Student: The target is a thioesterase from Burkholderiales, and the site is a patch of beta strands with their adjoining loops. The binder is a nanobody.

Target sequence: MNKVAARQAFEQALNNHRPDFEAFFLARLLNLRFEYPDQHCVITFELEDFMFNPQGSLHGGIIATVMDISMGHLLNRLQGPGTTLEMKTQYVKAVRTGAIRCCGELIKLGQGISFLRSTMTDAEAEVVAFATATWKRLK

Starting nanobody: QVQLVESGGGLVQAGGSLRLSCAASGSISDFAVMGWYRQAPGKQRELVAAIIGSVYIIYADSVKGRFTLSRDNAKNTVYLQMNSLKPEDTAVYYCNVKSIGSYWGQGTQVTVSS

Modelled complex:
């Protein structure tokens, strides 16, 4: 693991995080960039080796985390904060380098319960993973 | 099983336009990423444009502002509108659909003369 890069990522997150959407510690640690084109939440980030599983590819937990964030941030923008009730992830391709894009979108927006999906792709638009989830609106 | 049929290629003068279409048949996943790749002689195949999700589109830097990708969901067809064509756009263009598997069309030749 590149310890200098890991320390820099951690210190930058400590210094720049806020308890807000897009700004919370985990989002800053992973250096996630957010855009909201056409009722999507698009997250981009660059892989760092502190994100890897022991086989040296992007950890499935990080993949799921970023997909969950993409769906939750989209929902928050549309109707306010929610919480994940369930999420099912299909892992398609290991990824070890480069930029990652994750696109969250609605399946159905409800008053209290909503259904969302997320697709993660690499720099060549190859599918890394996709997920569906059920979200509950918070009061 | 997905089958892809490309059309719309041809010869055009620099500055001209072409519209490629790719009709997809068979079972296409709701999570499929659809798009176009191209391969010029002696070069590796490269991404041109892809639709991710419902309407989110990415473009290669070399074609941004000149090419427009669109999708007709009722016909399971994607279109690549290519404007302001340059000789360096000359290539075989391939339609592609990706999900768990990856499916490729046969390719259609685009030739841009100076």
């Amino acid at each position: 693991m590149n310890k200098v890069a890991a320390r820099q990522a951690f210190e930058q997150a400590l210094n720049n995080h806020r308890p807000d959407f897009e700004a919370f510690f985990l989002a800053r640690l992973l250096n996630l960039r957010f855009e909201y084109p056409d009722q999507h939440c698009v997250i981009t980030f660059e892989l760092e080796d502190f994100m890897f599983n022991p086989q040296g590819s992007l950890h499935g937990g990080i993949i799921a985390t970023v997909m969950d964030i993409s769906m939750g941030h989209l929902l928050n923008r549309l109707q306010g904060p929610g919480t994940t009730l369930e999420m099912k992830t299909q892992y398609v391709k290991a990824v070890r380098t480069g930029a990652i894009r994750c696109c969250g979108e609605l399946i159905k927006l409800g008053q209290g319960i909503s259904f969302l999906r997320s697709t993660m792709t690499d720099a060549e638009a190859e599918v890394v993973a996709f997920a569906t989830a059920t979200w509950k609106r918070l009061k | 099983q997905v089958q892809l049929v490309e059309s719309g290629g041809g010869l055009v003068q620099a500055g001209g336009s072409l519209r490629l279409s790719c009709a997809a048949s068979g079972s296409i996943s709701d999570f499929a990423v659809m798009g176009w790749y191209r391969q010029a002689p002696g070069k590796q195949r490269e991404l041109v444009a892809a639709i991710i999700g419902s309407v989110y589109i990415i473009y290669a830097d070399s074609v941004k502002g000149r090419f427009t990708l669109s999708r007709d969901n009722a016909k399971n067809t994607v279109y690549l509108q290519m404007n302001s064509l340059k000789p360096e756009d000359t290539a075989v263009y391939y339609c592609n659909v990706k999900s768990i598997g990856s499916y490729w069309g046969q390719g259609t030749q685009v030739t841009v003369s100076s």

How are the candidates judged?

Tutor: Each is compared with the template, the best design so far. All structures and changes in binding are computed predictions, with nothing measured. Residues are numbered sequentially along each chain, without an antibody numbering scheme.

Student: What does V55S in CDR2 do?

Tutor: It is predicted to bind more tightly. V55 rests against the target's H40, whereas serine only grazes it. A small polar side chain may suit the histidine's surroundings better than a hydrophobic one, though the contacts give no clear reason. S55 enters the template.

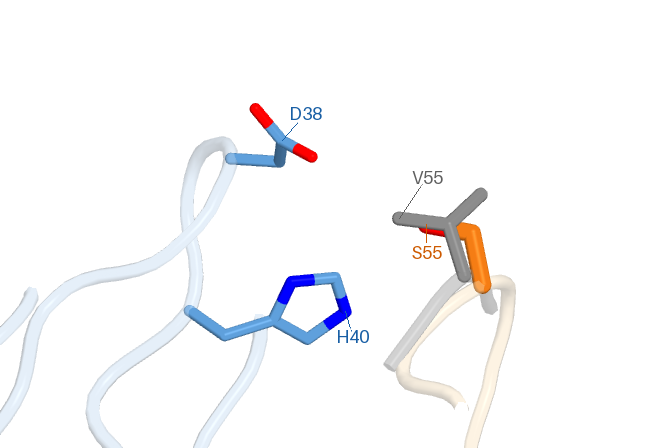
V55S beside target D38 and H40, with the old side chain gray, the new one orange and target residues blue. Throughout, dashed lines are the polar contacts of just the one model drawn; some don't hold up in repeat predictions, and the text doesn't count them.

Student: And F31H/K98P, in CDR1 and CDR3?

Tutor: Predicted binding is far weaker. F31 lies against target R117, F130 and T132, while histidine finds no lasting contact. Proline still touches target E126 but cannot form lysine's salt bridge, and the backbone hydrogen bond from binder D30 to target R117 also goes. Either substitution could be responsible, and neither is kept.

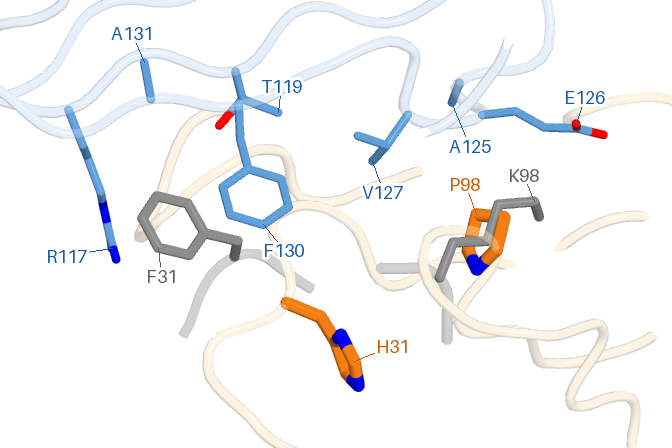
F31H/K98P with target residues including R117, E126 and F130.

Student: What about K98Q/S99A in CDR3?

Tutor: This candidate ranks better and becomes the template. Q98 gives up the salt bridge, but hydrogen-bonds to the backbone of target A125 and V127 while resting against E126 and V127. Position 99 only brushes the target, before and after. Glutamine's amide can both donate and accept hydrogen bonds, which plausibly suits an exposed loop backbone, although the effects of the two substitutions cannot be separated.

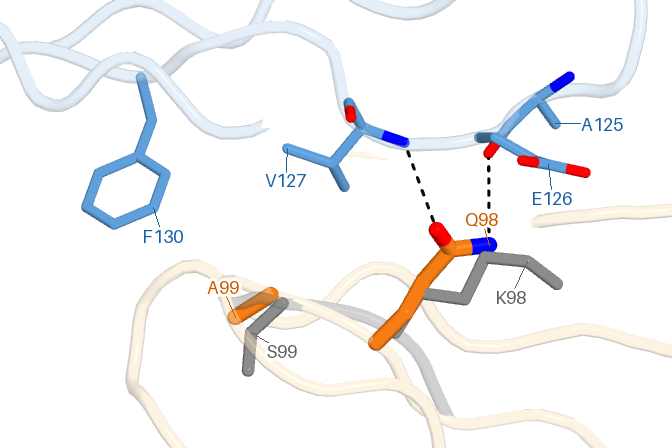
K98Q/S99A near target A125, E126, V127 and F130.

Student: How does S54D in CDR2 fare?

Tutor: It ranks about the same, so S54 stays. Serine makes both a backbone and a side-chain hydrogen bond with target E105. Aspartate keeps the backbone bond and gains one to target H40, but puts its negative charge near that of E105. The gain and the cost may cancel.

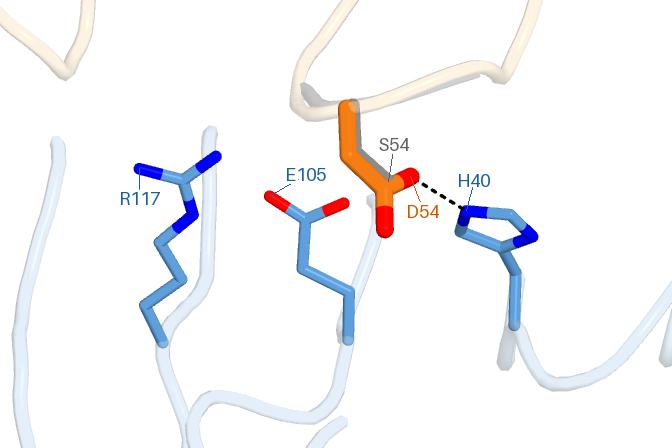
S54D with target H40, E105 and R117.

Student: What happens with I52N, in the same loop?

Tutor: The candidate is predicted to bind far more weakly, and I52 is retained. Isoleucine sits against target T119, on a strand. With asparagine, the nanobody cannot be placed reliably, so its contacts are unknown. My inference is that this spot needs nonpolar bulk, which an amide supplies poorly.

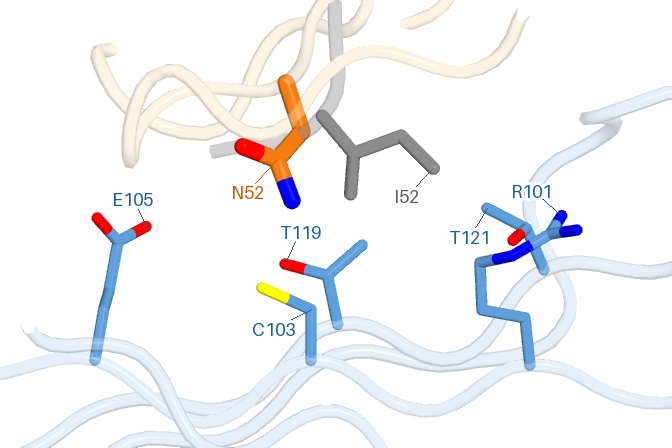
I52N, laid onto the earlier design's pose, with target residues including C103, T119 and T121.

Student: And I58V, also in CDR2?

Tutor: Predicted binding is essentially unchanged. Both side chains lean on target R101, so isoleucine's extra carbon seems to add little. The template keeps I58.

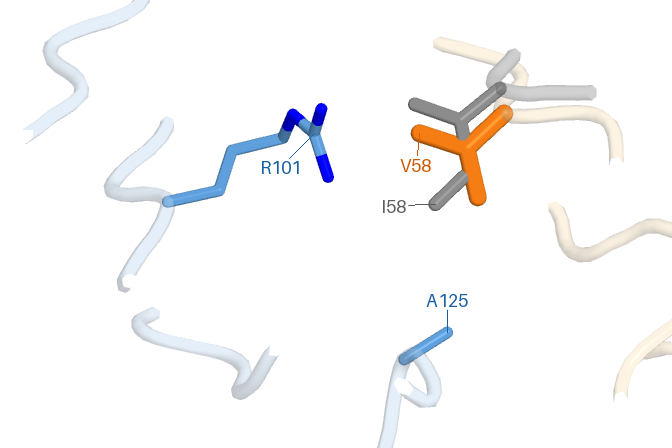
I58V near target R101 and A125.

Student: What does S54T give?

Tutor: It ranks level with the template and is not adopted. Threonine also carries a hydroxyl, and it reproduces serine's hydrogen bonds to target E105, apparently with room for its methyl group.

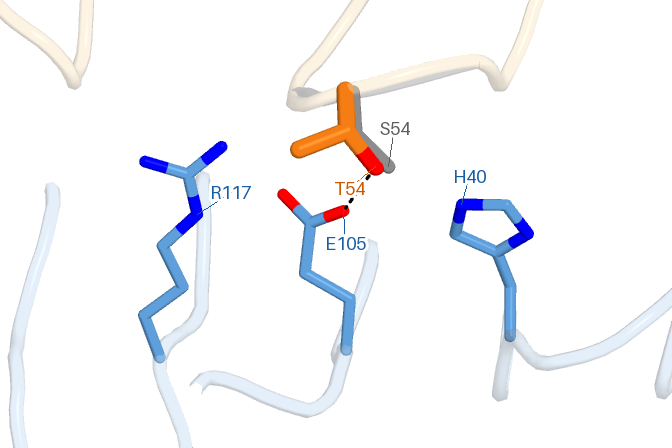
S54T beside target H40, E105 and R117.

Student: How about F31I/A99Y?

Tutor: There is little change in predicted binding, and neither is carried forward. I31 loses phenylalanine's contacts with target R117, F130 and T132. Binder D30 also loses its bond to target R117, and binder I100 its contact with target Q90. Meanwhile, Y99 settles against target F130, which alanine hardly reaches. That may offset the losses, or the lost contacts may be worth little.

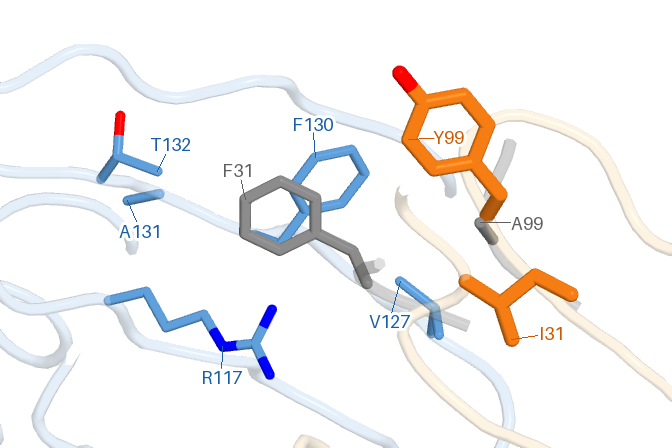
F31I/A99Y with target residues including R117, F130 and T132.

Student: What comes of A32V in CDR1?

Tutor: Predicted binding is stronger, and V32 joins the template. Alanine has no stable contact, whereas valine reaches target T119, V127 and F130, probably filling space over a largely nonpolar surface. The interface also shifts: binder S55 gains a hydrogen bond to target H40, while binder D30 loses its bond to target R117, and binder F31 leaves R117 and F130. A design can thus improve while shedding some contacts.

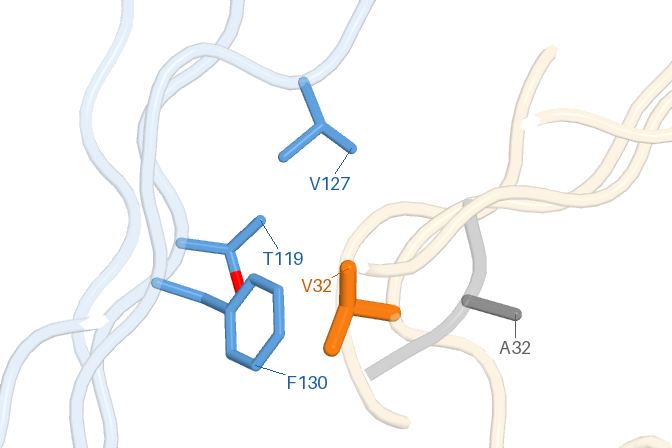
A32V with target T119, V127 and F130.

Student: And Y56P in CDR2?

Tutor: That ranks far worse, so Y56 remains. Tyrosine covers target P37, H40, V42 and C103, and proline holds on to none of them. The hydrogen bond to target H40 also passes from binder S55 to S54. Uncovering this mostly hydrophobic patch is the likely cost, and proline's constrained backbone may distort the loop too.

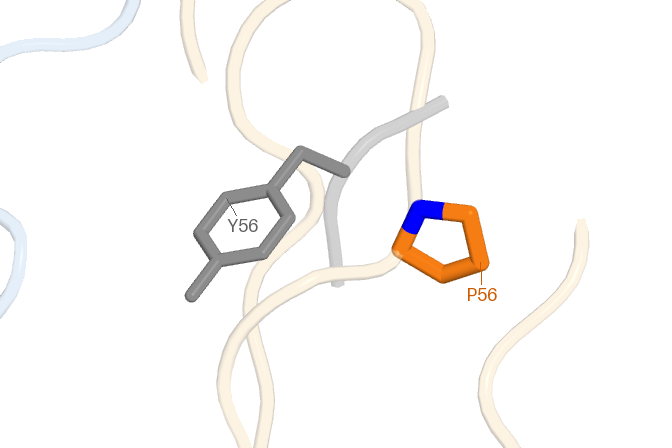
Y56P, with the old binder laid onto the new pose and no target residue near enough to draw.

Student: What does S54T do now that V32 is present?

Tutor: Again the ranking hardly moves. Threonine preserves the bonds to target E105 and adds one to target R117. An extra hydrogen bond need not help, perhaps because it replaces bonds to water. S54 stays.

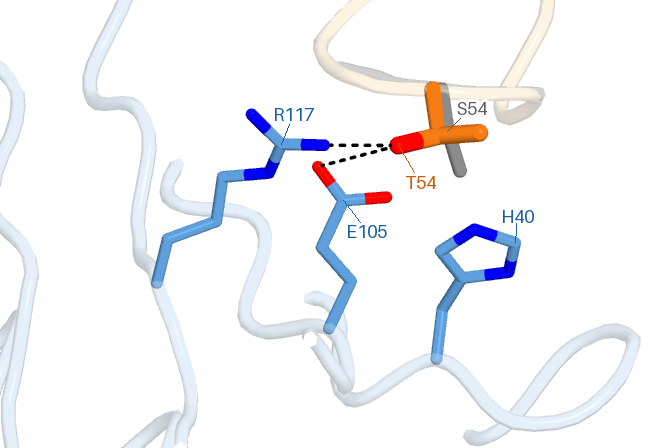
S54T with target H40, E105 and R117 around it.

Student: What about I100L in CDR3?

Tutor: It is predicted to bind about as well, and the template keeps I100. Leucine maintains isoleucine's contact with target F130 and also reaches Q90. Either hydrophobic shape seems adequate beside the aromatic ring.

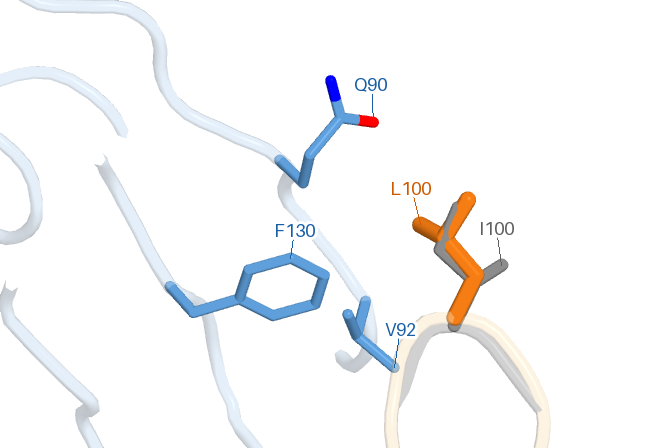
I100L near target Q90, V92 and F130.

Student: How does V32A/I58Y turn out?

Tutor: It is predicted to bind much worse and is dropped. Alanine gives up valine's contacts with target T119, V127 and F130, although binder D30 and F31 regain their earlier ones. Y58 lies against target R101, as isoleucine does. Given the A32V result, losing valine probably contributes, but the bulkier tyrosine may carry its own cost.

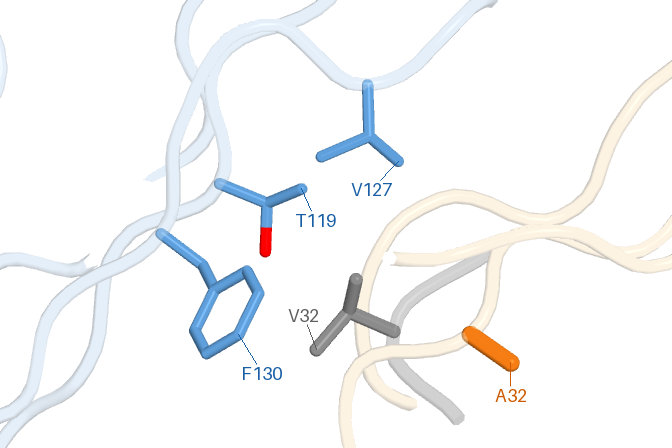
V32A beside target T119, V127 and F130.

Student: And A99V?

Tutor: Predicted binding is much weaker, so A99 stays. Alanine just brushes target V92, V127 and F130, and valine just brushes V92 and F130. That small difference does not explain so large a drop. Size alone is a doubtful explanation, since tyrosine is tolerated here alongside F31I in an earlier template.

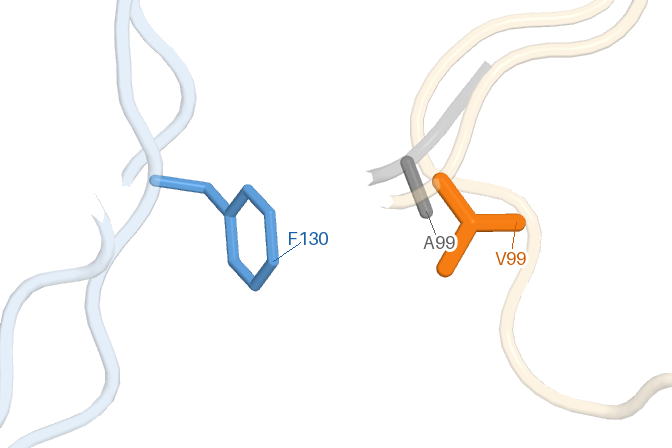
A99V with target F130.

Student: What is the effect of Y56L?

Tutor: The candidate ranks about even with the template, which keeps Y56. Leucine loses target P37 but still covers H40, V42 and C103. Taken with the proline result, this suggests that hydrophobic coverage matters more than an aromatic ring or a hydroxyl.

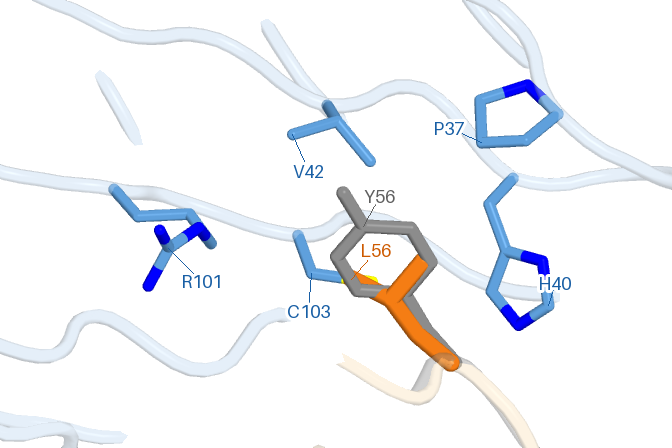
Y56L with target P37, H40, V42, R101 and C103.

Student: What about A99S/G101N in CDR3?

Tutor: Predicted binding stays much the same, and neither is adopted. Serine skims target V92, V127 and F130 as alanine does, and binder position 101 makes no consistent contact as either glycine or asparagine.

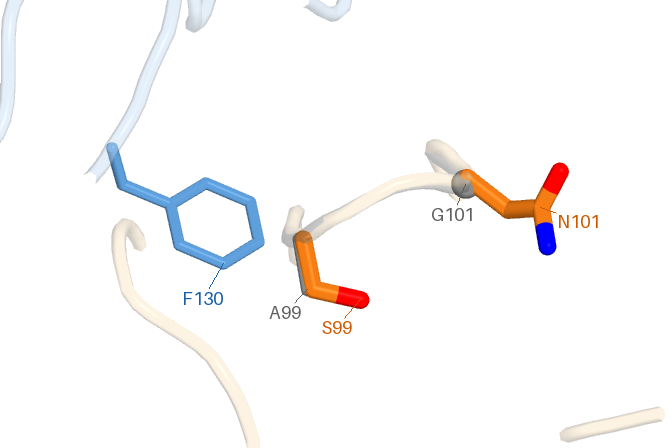
A99S/G101N with target F130.

Student: And A99S alone?

Tutor: It also ranks about the same, with the same faint contacts, so A99 remains. Because this restores the starting serine at no evident cost, it points to Q98 as the likely source of the gain from K98Q/S99A.

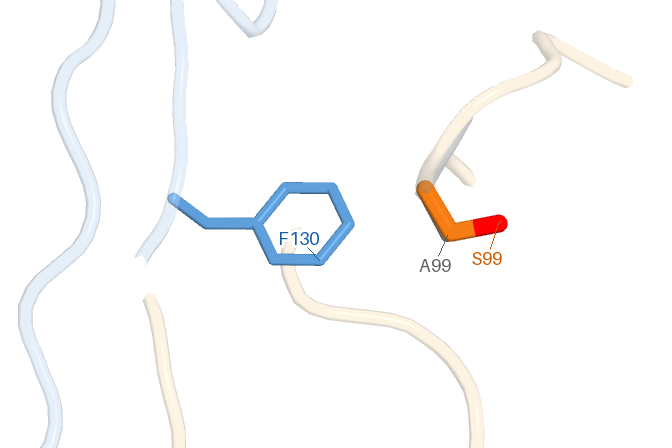
A99S near target F130.

Student: Which design is best overall?

Tutor: The template carrying A32V/V55S/K98Q/S99A. It ranks far better than the starting nanobody, and its interface is predicted with confidence.

Its sequence: QVQLVESGGGLVQAGGSLRLSCAASGSISDFVVMGWYRQAPGKQRELVAAIIGSSYIIYADSVKGRFTLSRDNAKNTVYLQMNSLKPEDTAVYYCNVQAIGSYWGQGTQVTVSS

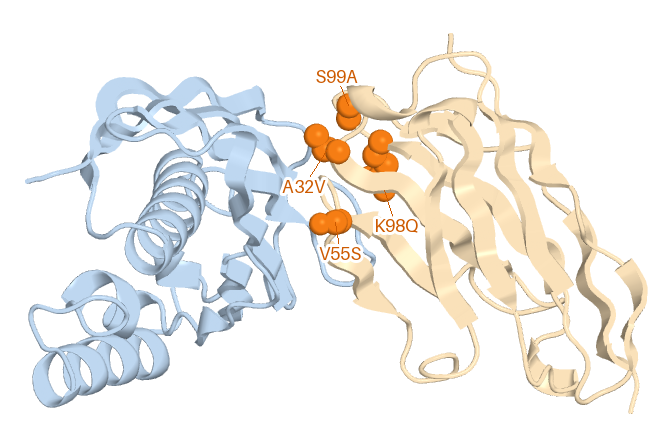
The whole final complex, with the target pale blue, the binder pale orange and side chains that differ from the start as orange spheres.

Student: So what does this target want from a binder?

Tutor: The predictions favor nonpolar side chains across the strands and nearby loops. Binder V32 covers target T119, V127 and F130, supported by binder V33 on V127, I52 on T119, and isoleucine or leucine at 100 on F130. Tyrosine or leucine at binder position 56 suits the target patch of H40, V42 and C103, while isoleucine or valine at 58 serves against target R101.

Around that packing, they favor neutral hydrogen-bonding groups: glutamine at 98 for the backbone of target A125 and V127, serine or threonine at 54 for target E105, and serine at 55 for target H40. The nanobody framework also takes part, with Y37 bonding to the backbone of target E124 and L47 touching target A125, though no candidate varies them.

The predictions argue against asparagine at binder position 52, proline at 56 and valine at 99, where alanine or serine is the safer choice. They also disfavor F31H/K98P and V32A/I58Y as pairs, both of which give up nonpolar packing by CDR1.